Biochemist: The target is an alpha/beta fold hydrolase from Alphaproteobacteria.

Target sequence: MLPFTPIFIPGLLCTELLFAKQRNMLPDAGLVADTTRHDSIHDMASAALALCYGPLVPVGLSMGGYVALEMARLAPQRMAGMALLSTNCQPDSEASKAQRQRAITLAQHKGFQGVTRHLMPRLLSPAAIRDDALVTDVLAMAADIGRQGFVQQQTAIMGRRAQHDTLTSFTAPLLVLCGTLDILTPPALSVEMARFAAEAELCLLDGVGHLSSMEAPEAVGNALKALFERIVV

Starting minibinder: MLDRRYDPEIELINLSGDDDVGDQVRWLPKLGLTTKELIRVIAENFKSKALKRSLQRFIEFGPNGSDDDEDAELNALLS

In silico complex, binder last:
Amino acid sequence: MLPFTPIFIPGLLCTELLFAKQRNMLPDAGLVADTTRHDSIHDMASAALALCYGPLVPVGLSMGGYVALEMARLAPQRMAGMALLSTNCQPDSEASKAQRQRAITLAQHKGFQGVTRHLMPRLLSPAAIRDDALVTDVLAMAADIGRQGFVQQQTAIMGRRAQHDTLTSFTAPLLVLCGTLDILTPPALSVEMARFAAEAELCLLDGVGHLSSMEAPEAVGNALKALFERIVV
Amino acid sequence: MLDRRYDPEIELINLSGDDDVGDQVRWLPKLGLTTKELIRVIAENFKSKALKRSLQRFIEFGPNGSDDDEDAELNALLS
């Protein structure tokens, strides 16, 4: 039993399947946050903090990284460590907010299409796209989240705050991880986050896309094990 | 910036990828460099062509990394 609880936080249109491989590799499978019931990063973070008592380690990917950063902001005394995968600490731009609002409007009026096969090259490396089982899982996760979850998650993402101050104040062990082929949250954003935090370790995975935990499950699991070994409680 | 005895054929001290998916850069954030300086150090010292290309594009175009509105719209659907 770990002296802290890992809290896995999925990204936009992702389910707990995003972390299934890591949860099986680790000495404690931890808990998975439910990001489908709130429309703000703050409320998602508050709900995740309420899943357990005592020290915890948020492990967030993409939108889940925004939630992890907010958890660290709200309850710094509870952070035994943190893992930020395929994510960033910047707020949403006005241009991105407009595009998300358009996507919300289309989903509400024209129906929800999920993640289509056309979108796979933006999420996955070329190697990962050839894995039919992986592509099937990504499509299935988006379908499971559904229209209401999509609208709530997009609304939450638009409202997120800048979190560089959270990182400069963060003194526990931190893993920042990114694939070199991630075009949605490129590696430079992870370099920036790692620079802000004194105890950050930066892990760059060559040939890996945005869904790093699924594309490189053993490498991500090993990076999390290494993070957990740095934690002293 | 880095020690010039840093052998380019060894890639990086303890962090060059030798058998797995990529390189781990654990010590660079502790050098006191600005974000832009770190990006340049990483771009200049890692063998990954994908990483170099991504970092150079970020330097040129910034965080969005694209000059195409259709790409930005599609990316907002996913992240």

The structures and binding effects here all come from computation rather than measurement.

The first trial changes the binder from A to P at position 76. What happens?

Structural biologist: A76 sits in a loop, with backbone hydrogen bonds to target R100 and Q154. The change is predicted to be very harmful. No reliable binding arrangement emerges, perhaps because this version of the binder cannot accommodate proline's rigid backbone.

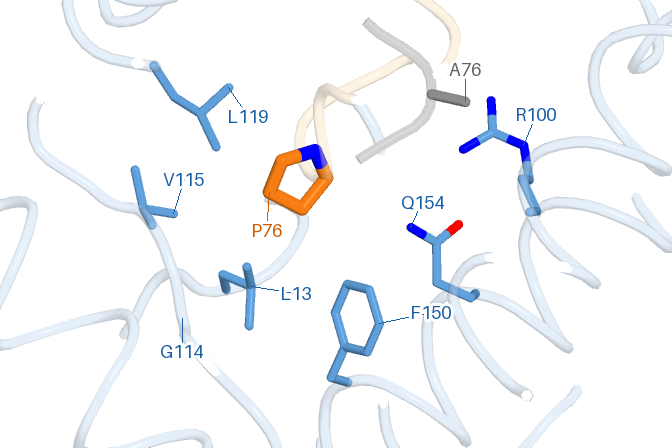
A to P at position 76, with the old side chain gray, the new one orange and target residues, including R100 and Q154, blue. Each close-up shows one of several predicted models, with close polar atoms joined by dashes; the description keeps to bonds found in a majority of the models.

Biochemist: What about E to A at position 73?

Structural biologist: E73, in the third helix, forms a salt bridge with target R102. Alanine is predicted to be harmful, leaving the binder's placement uncertain. That charge pair may help steady the starting design.

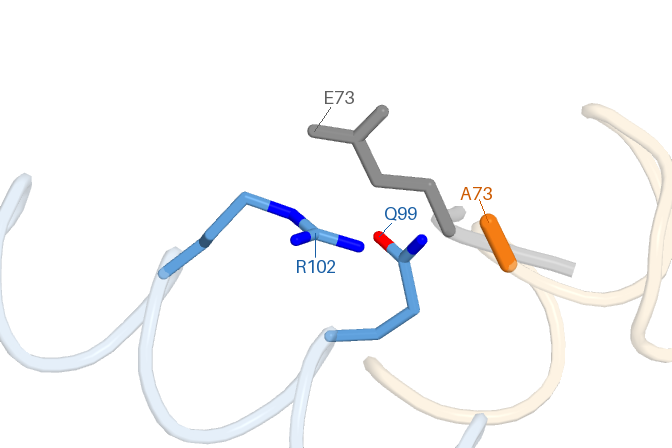
E to A at position 73, with target Q99 and R102.

Biochemist: Next come E to R at position 9, L to Q at position 15 and A to P at position 76.

Structural biologist: Binder E9, in the first strand, and L15, in a loop, have no consistent contacts, while A76 bonds to target R100 and Q154. Together the changes are predicted to be helpful, and this design replaces the start as our reference.

The binder shifts. Its R9 lies against target E201 and makes a backbone hydrogen bond with L202. Its Q15 meets target V208 and A216, and its P76 keeps alanine's bonds while touching target S96, Q99 and R100. Pairing with the target's strand may explain why proline is now tolerated, but no single change can take the credit.

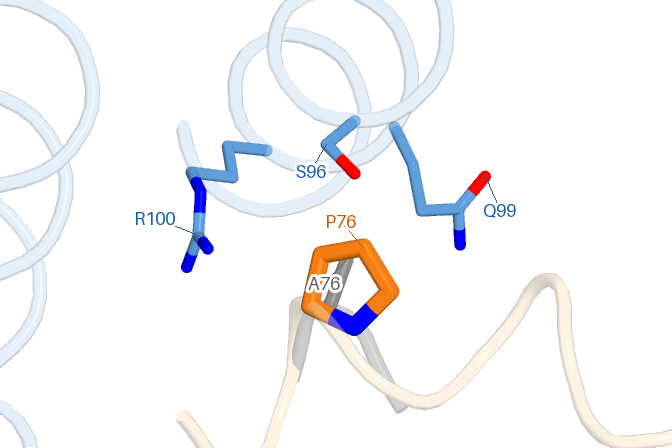
A to P at position 76, with target S96, Q99 and R100.

Biochemist: On this reference, what does E to A at position 73 do?

Structural biologist: Here E73 only grazes target Q99. Replacing it is predicted to be very harmful, with no dependable fit to the target. So faint a contact does not explain the loss.

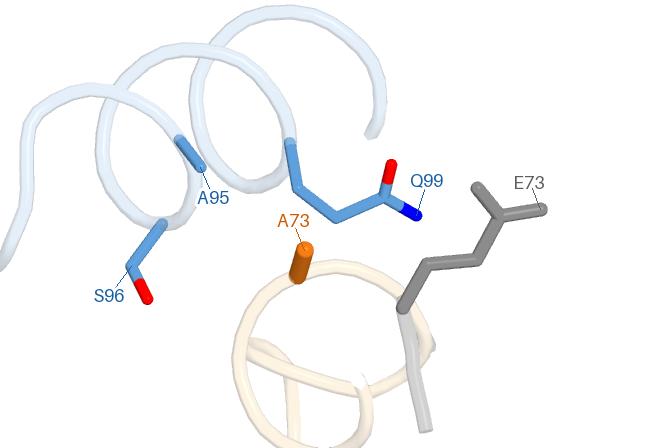
E to A at position 73, with target A95, S96 and Q99.

Biochemist: And D to E at position 7, E to D at position 11 and L to A at position 51?

Structural biologist: The binder's loop residue D7 has no regular partner, its strand residue E11 pairs with the backbone of target L202 and L204, and its L51, in the second helix, rests on target T180, P187 and L204. The set is predicted to be very harmful, and the complex becomes uncertain. Shrinking the leucine could leave a hydrophobic gap, though the other changes may contribute.

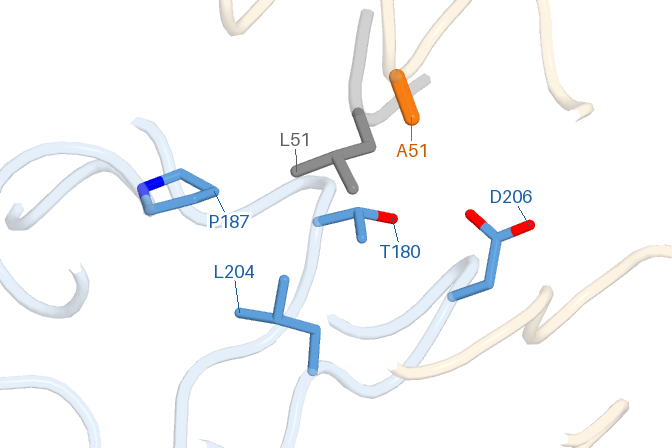
L to A at position 51, overlaid on the reference with target T180, P187, L204 and D206.

Biochemist: How does E to F at position 73 fare?

Structural biologist: Again the glutamate just brushes target Q99. Phenylalanine is predicted to be harmful. The ring settles against Q99, and binder I13 and R26 reach target E201, but binder D69 loses its salt bridge to target R122. The added packing may not make up for disturbing this acidic helix.

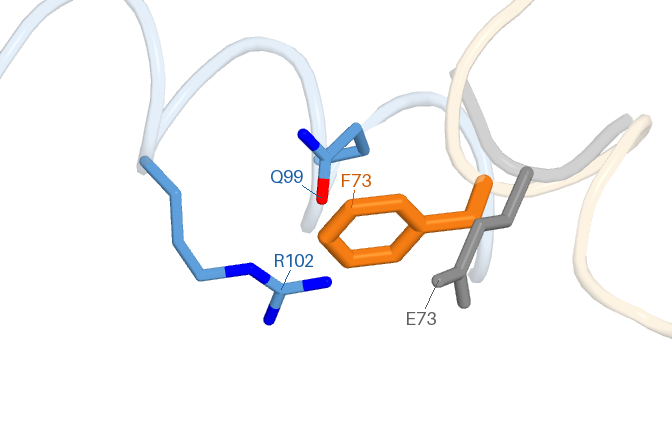
E to F at position 73, with target Q99 and R102.

Biochemist: Take F to N at position 58, D to I at position 69 and L to Y at position 74.

Structural biologist: F58, in the second helix, touches target A188; D69, in the third, pairs with target R122; and loop residue L74 meets target L119. This combination is predicted to be very harmful, giving no credible docking. Losing both a hydrophobic contact and a charge pair is a plausible cause, but their effects cannot be separated.

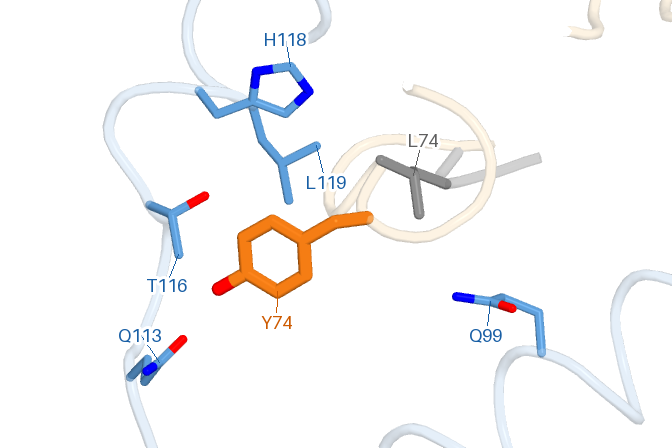
L to Y at position 74, overlaid on the reference near target H118 and L119.

Biochemist: What of R to Q at position 9, Q to Y at position 15 and D to R at position 69?

Structural biologist: R9 contacts target E201 and L202, Q15 target V208 and A216, and D69 target R122. The changes are predicted to be very harmful. In a shifted complex, binder Q9 loses contact, Y15 moves to target C203, N222 and A223, and R69 puts a positive charge beside target R122. Repulsion and weaker strand pairing probably outweigh the tyrosine's new contacts.

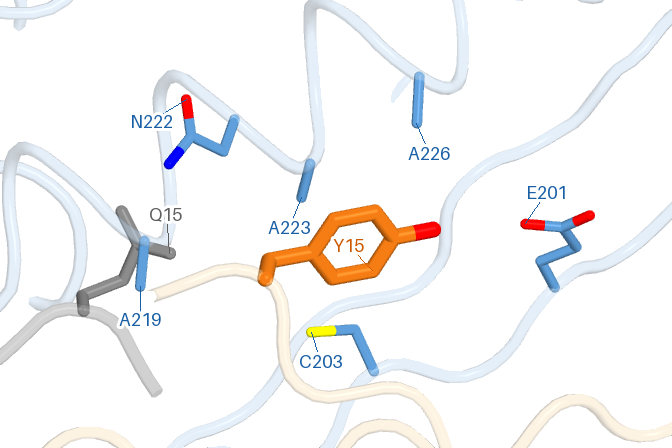
Q to Y at position 15, with target C203, N222 and A223.

Biochemist: Now I to V at position 10, I to M at position 13 and L to I at position 55.

Structural biologist: In the first strand, I10 touches target L202, while I13 touches target C203 and L205 and pairs with the backbone of L204 and D206. In the second helix, L55 covers target P187 and A188. These swaps are predicted to be very harmful, and no clear binding mode remains. All preserve hydrophobicity, so side-chain shape may matter at one or more of these sites.

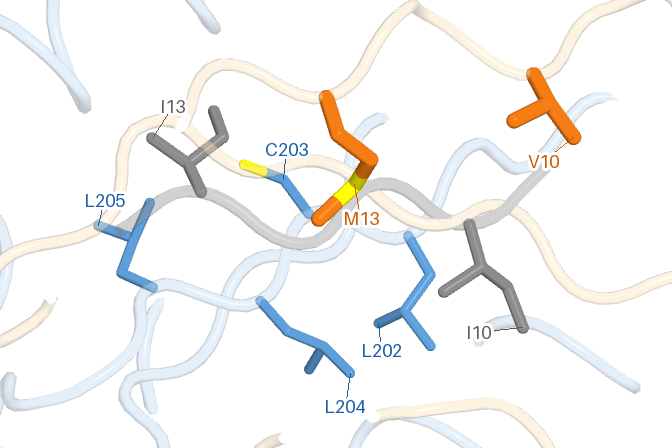
I to V at position 10 and I to M at position 13, overlaid on the reference with target L202 through L205.

Biochemist: What follows from L to P at position 12, I to Y at position 13 and R to L at position 26?

Structural biologist: Binder L12 leans on target L204, I13 runs along target C203 through D206, and R26, in the second strand, skims target E201. The trial is predicted to be very harmful. The binder moves, its P12 and Y13 hold no steady contacts, and its L26 only grazes the target strand. Proline lacks a backbone amide hydrogen and suits strands poorly, so it may disrupt the pairing, as might the bulky tyrosine.

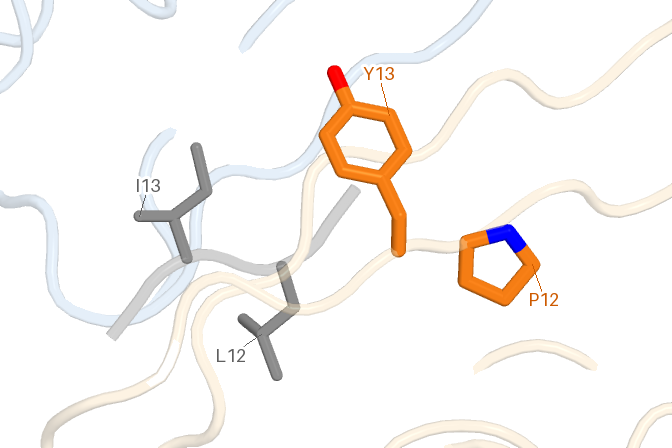
L to P at position 12 and I to Y at position 13, with no target residue close enough to draw.

Biochemist: And L to I at position 12, T to R at position 35 and D to E at position 69?

Structural biologist: Binder L12 touches target L204, T35 in the first helix touches target E192, and D69 pairs with target R122. This is predicted to be very harmful, with no trustworthy placement. Arginine could crowd the site or repel nearby target R195, but it is not tested alone.

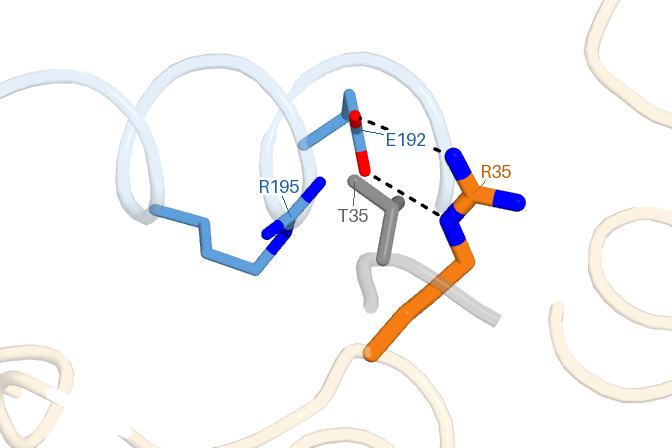
T to R at position 35, with target E192 and R195.

Biochemist: How about L to E at position 55, F to M at position 58 and L to E at position 78?

Structural biologist: Binder L55 and F58 share target A188, with L55 also on P187. In the binder's tail, L78 nestles among target V115, L119, L123 and L184. The result is predicted to be harmful. As the binder repositions, its E55 loses contact, M58 scarcely reaches target A188, and E78 turns to target Q113. Charged side chains probably suit these hydrophobic patches poorly.

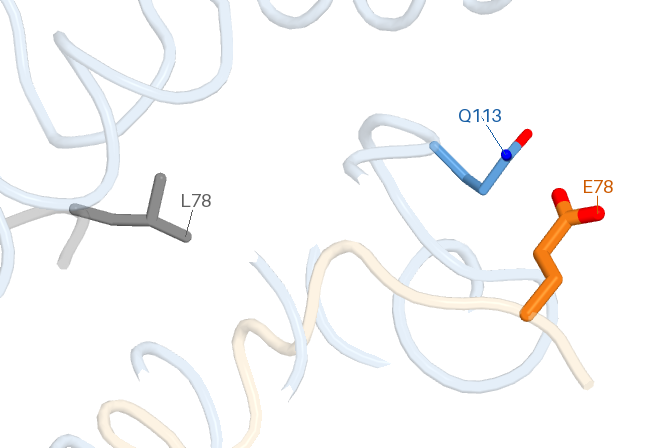
L to E at position 78, with target Q113.

Biochemist: Next are L to P at position 55, L to Y at position 74 and L to W at position 77.

Structural biologist: L55 sits on target P187 and A188, L74 meets target L119, and tail residue L77 lightly touches a pocket including target A103 and F150. Together they are predicted to be very harmful, leaving the complex unresolved. Proline may break the second helix, and the larger rings may not fit.

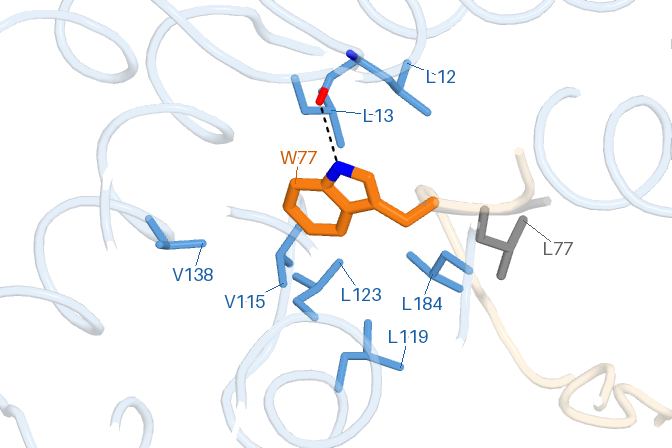
L to W at position 77, with target residues including L12, L13 and L119.

Biochemist: What does D to Y at position 7 do?

Structural biologist: D7, in the loop before the first strand, has no lasting target contact. Tyrosine is predicted to be very helpful, and this becomes the reference. Y7 has no steady partner either, but the binder shifts: its R4 forms a salt bridge with target E201, R5 meets target A198, and E11 meets target C203. The benefit seems indirect, and the contacts do not show how tyrosine causes it.

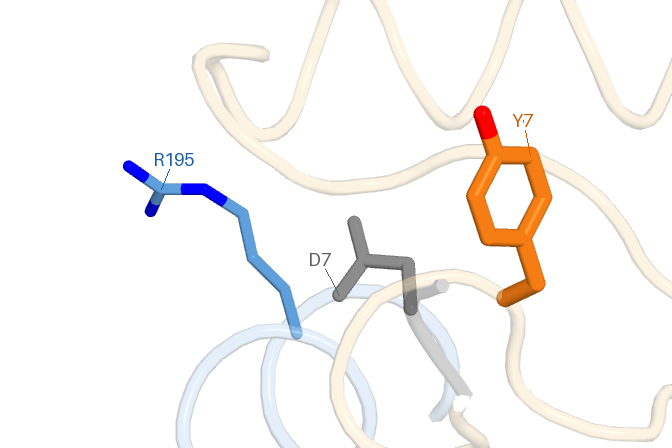
D to Y at position 7, with target R195.

Biochemist: And L to T at position 51?

Structural biologist: L51 lies against target T180, P187 and L204. Threonine is predicted to be very harmful. It hydrogen-bonds to target T180 and D206, but the binder shifts and its R4 and R5 lose their new contacts. Polar bonds apparently cannot replace leucine's hydrophobic bulk, which also fits the earlier trial with alanine here.

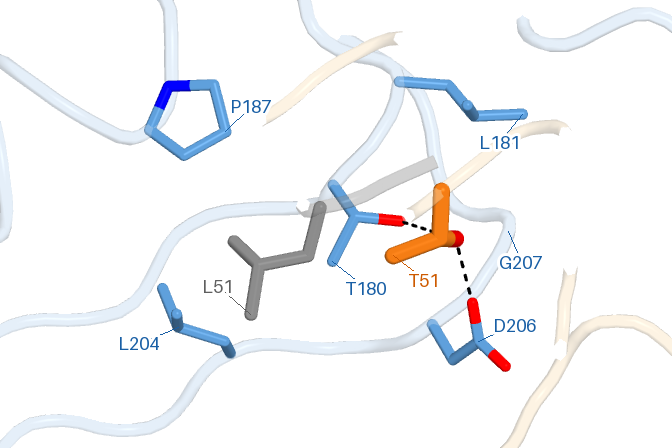
L to T at position 51, with target T180, P187, L204 and D206.

Biochemist: What about Q to L at position 15, E to A at position 73 and P to A at position 76?

Structural biologist: Q15 now pairs with the backbone of target D206 and touches V208 and A216. Binder E73 has a backbone hydrogen bond to target Q154, and P76 has no stable contact. The set is predicted to be harmless, leaving things about level, so the reference stays.

Binder L15 keeps the backbone bond and touches target L205 and V208, A73 meets target Q99, and A76 regains bonds to target R100 and Q154. Either these offset the loss of glutamate, or it matters less in this reference.

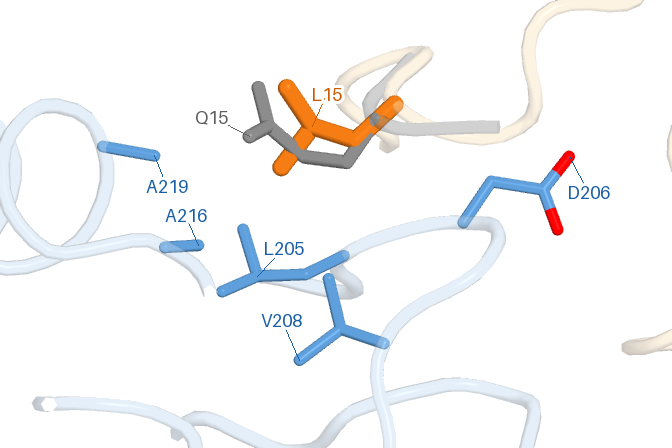
Q to L at position 15, with target L205, D206 and V208.

Biochemist: How does R to F at position 5 compare?

Structural biologist: R5, in the opening loop, rests on target A198. The swap is predicted to be harmless but brings no clear gain, and it is not kept. F5 makes no consistent contact, while binder L77 gains one with target L119. The A198 contact appears dispensable.

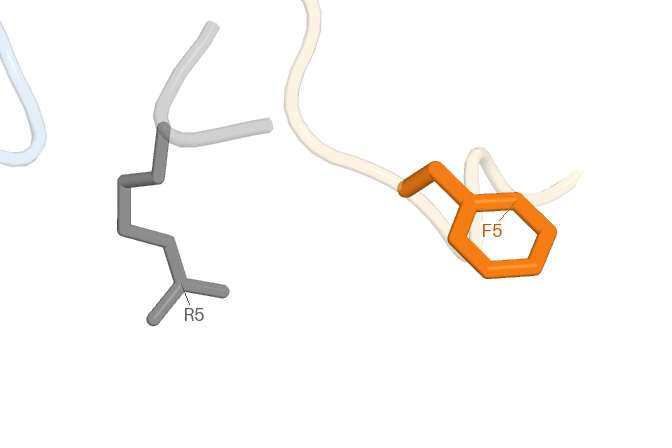
R to F at position 5, with no target residue close enough to draw.

Biochemist: And E to K at position 11, D to R at position 69 and L to F at position 78?

Structural biologist: E11 pairs with target L202 and L204 and touches C203. Binder D69 now only skims target R122, and L78 has no steady contact. These changes are predicted to be harmful. K11 keeps the backbone bonds but loses target C203, R69 finds no partner, and F78 settles among target V115, L119, R122, L123 and L184. The charge reversals may cost more than that packing returns, though the cause is not isolated.

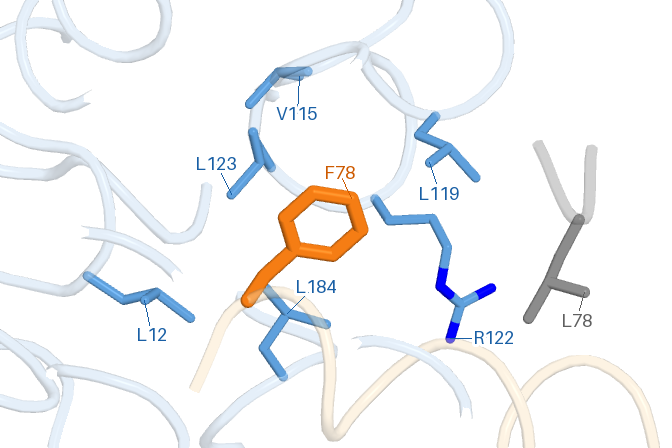
L to F at position 78, with target V115, L119, R122, L123 and L184.

Biochemist: Which design comes out best overall?

Structural biologist: The current reference, with D to Y at position 7, E to R at position 9, L to Q at position 15 and A to P at position 76. Its predicted binding is far better than the start's, and its interface is confidently modelled.

Final sequence: MLDRRYYPRIELINQSGDDDVGDQVRWLPKLGLTTKELIRVIAENFKSKALKRSLQRFIEFGPNGSDDDEDAELNPLLS

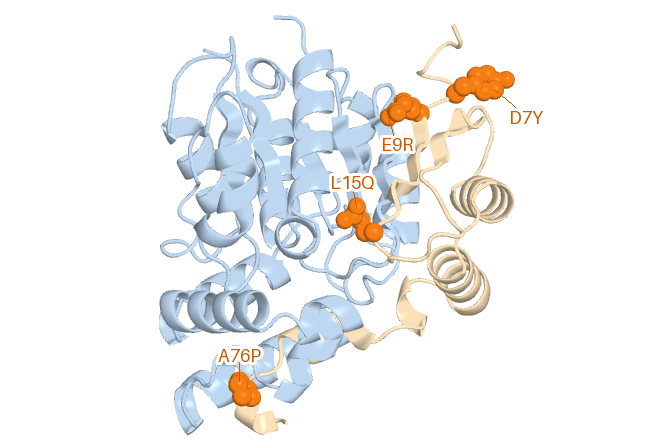
The whole final complex, with the target pale blue, the binder pale orange and side chains that differ from the start as orange spheres.

Biochemist: So what does this target want from a binder?

Structural biologist: The predictions favor a binder strand and adjoining loop, positions 9 to 16, paired backbone to backbone with target L202, L204 and D206. Binder I10, L12 and I13 supply hydrophobic packing, arginines at positions 4 and 9 sit by target E201, and tyrosine at position 7 seems to help indirectly.

They also favor a hydrophobic helical face, binder L38, I39, I42, L51, L55 and F58, over target P187, A188 and V191. Leucine at position 51 has the clearest individual support. Tail contacts vary more, and glutamate is the safer choice at position 73, although one combination tolerates alanine.

The predictions argue against a small or polar residue at position 51. Less certainly, because those changes come in groups, they disfavor proline within the first strand or second helix, charges on hydrophobic patches, and positive charge beside target R122.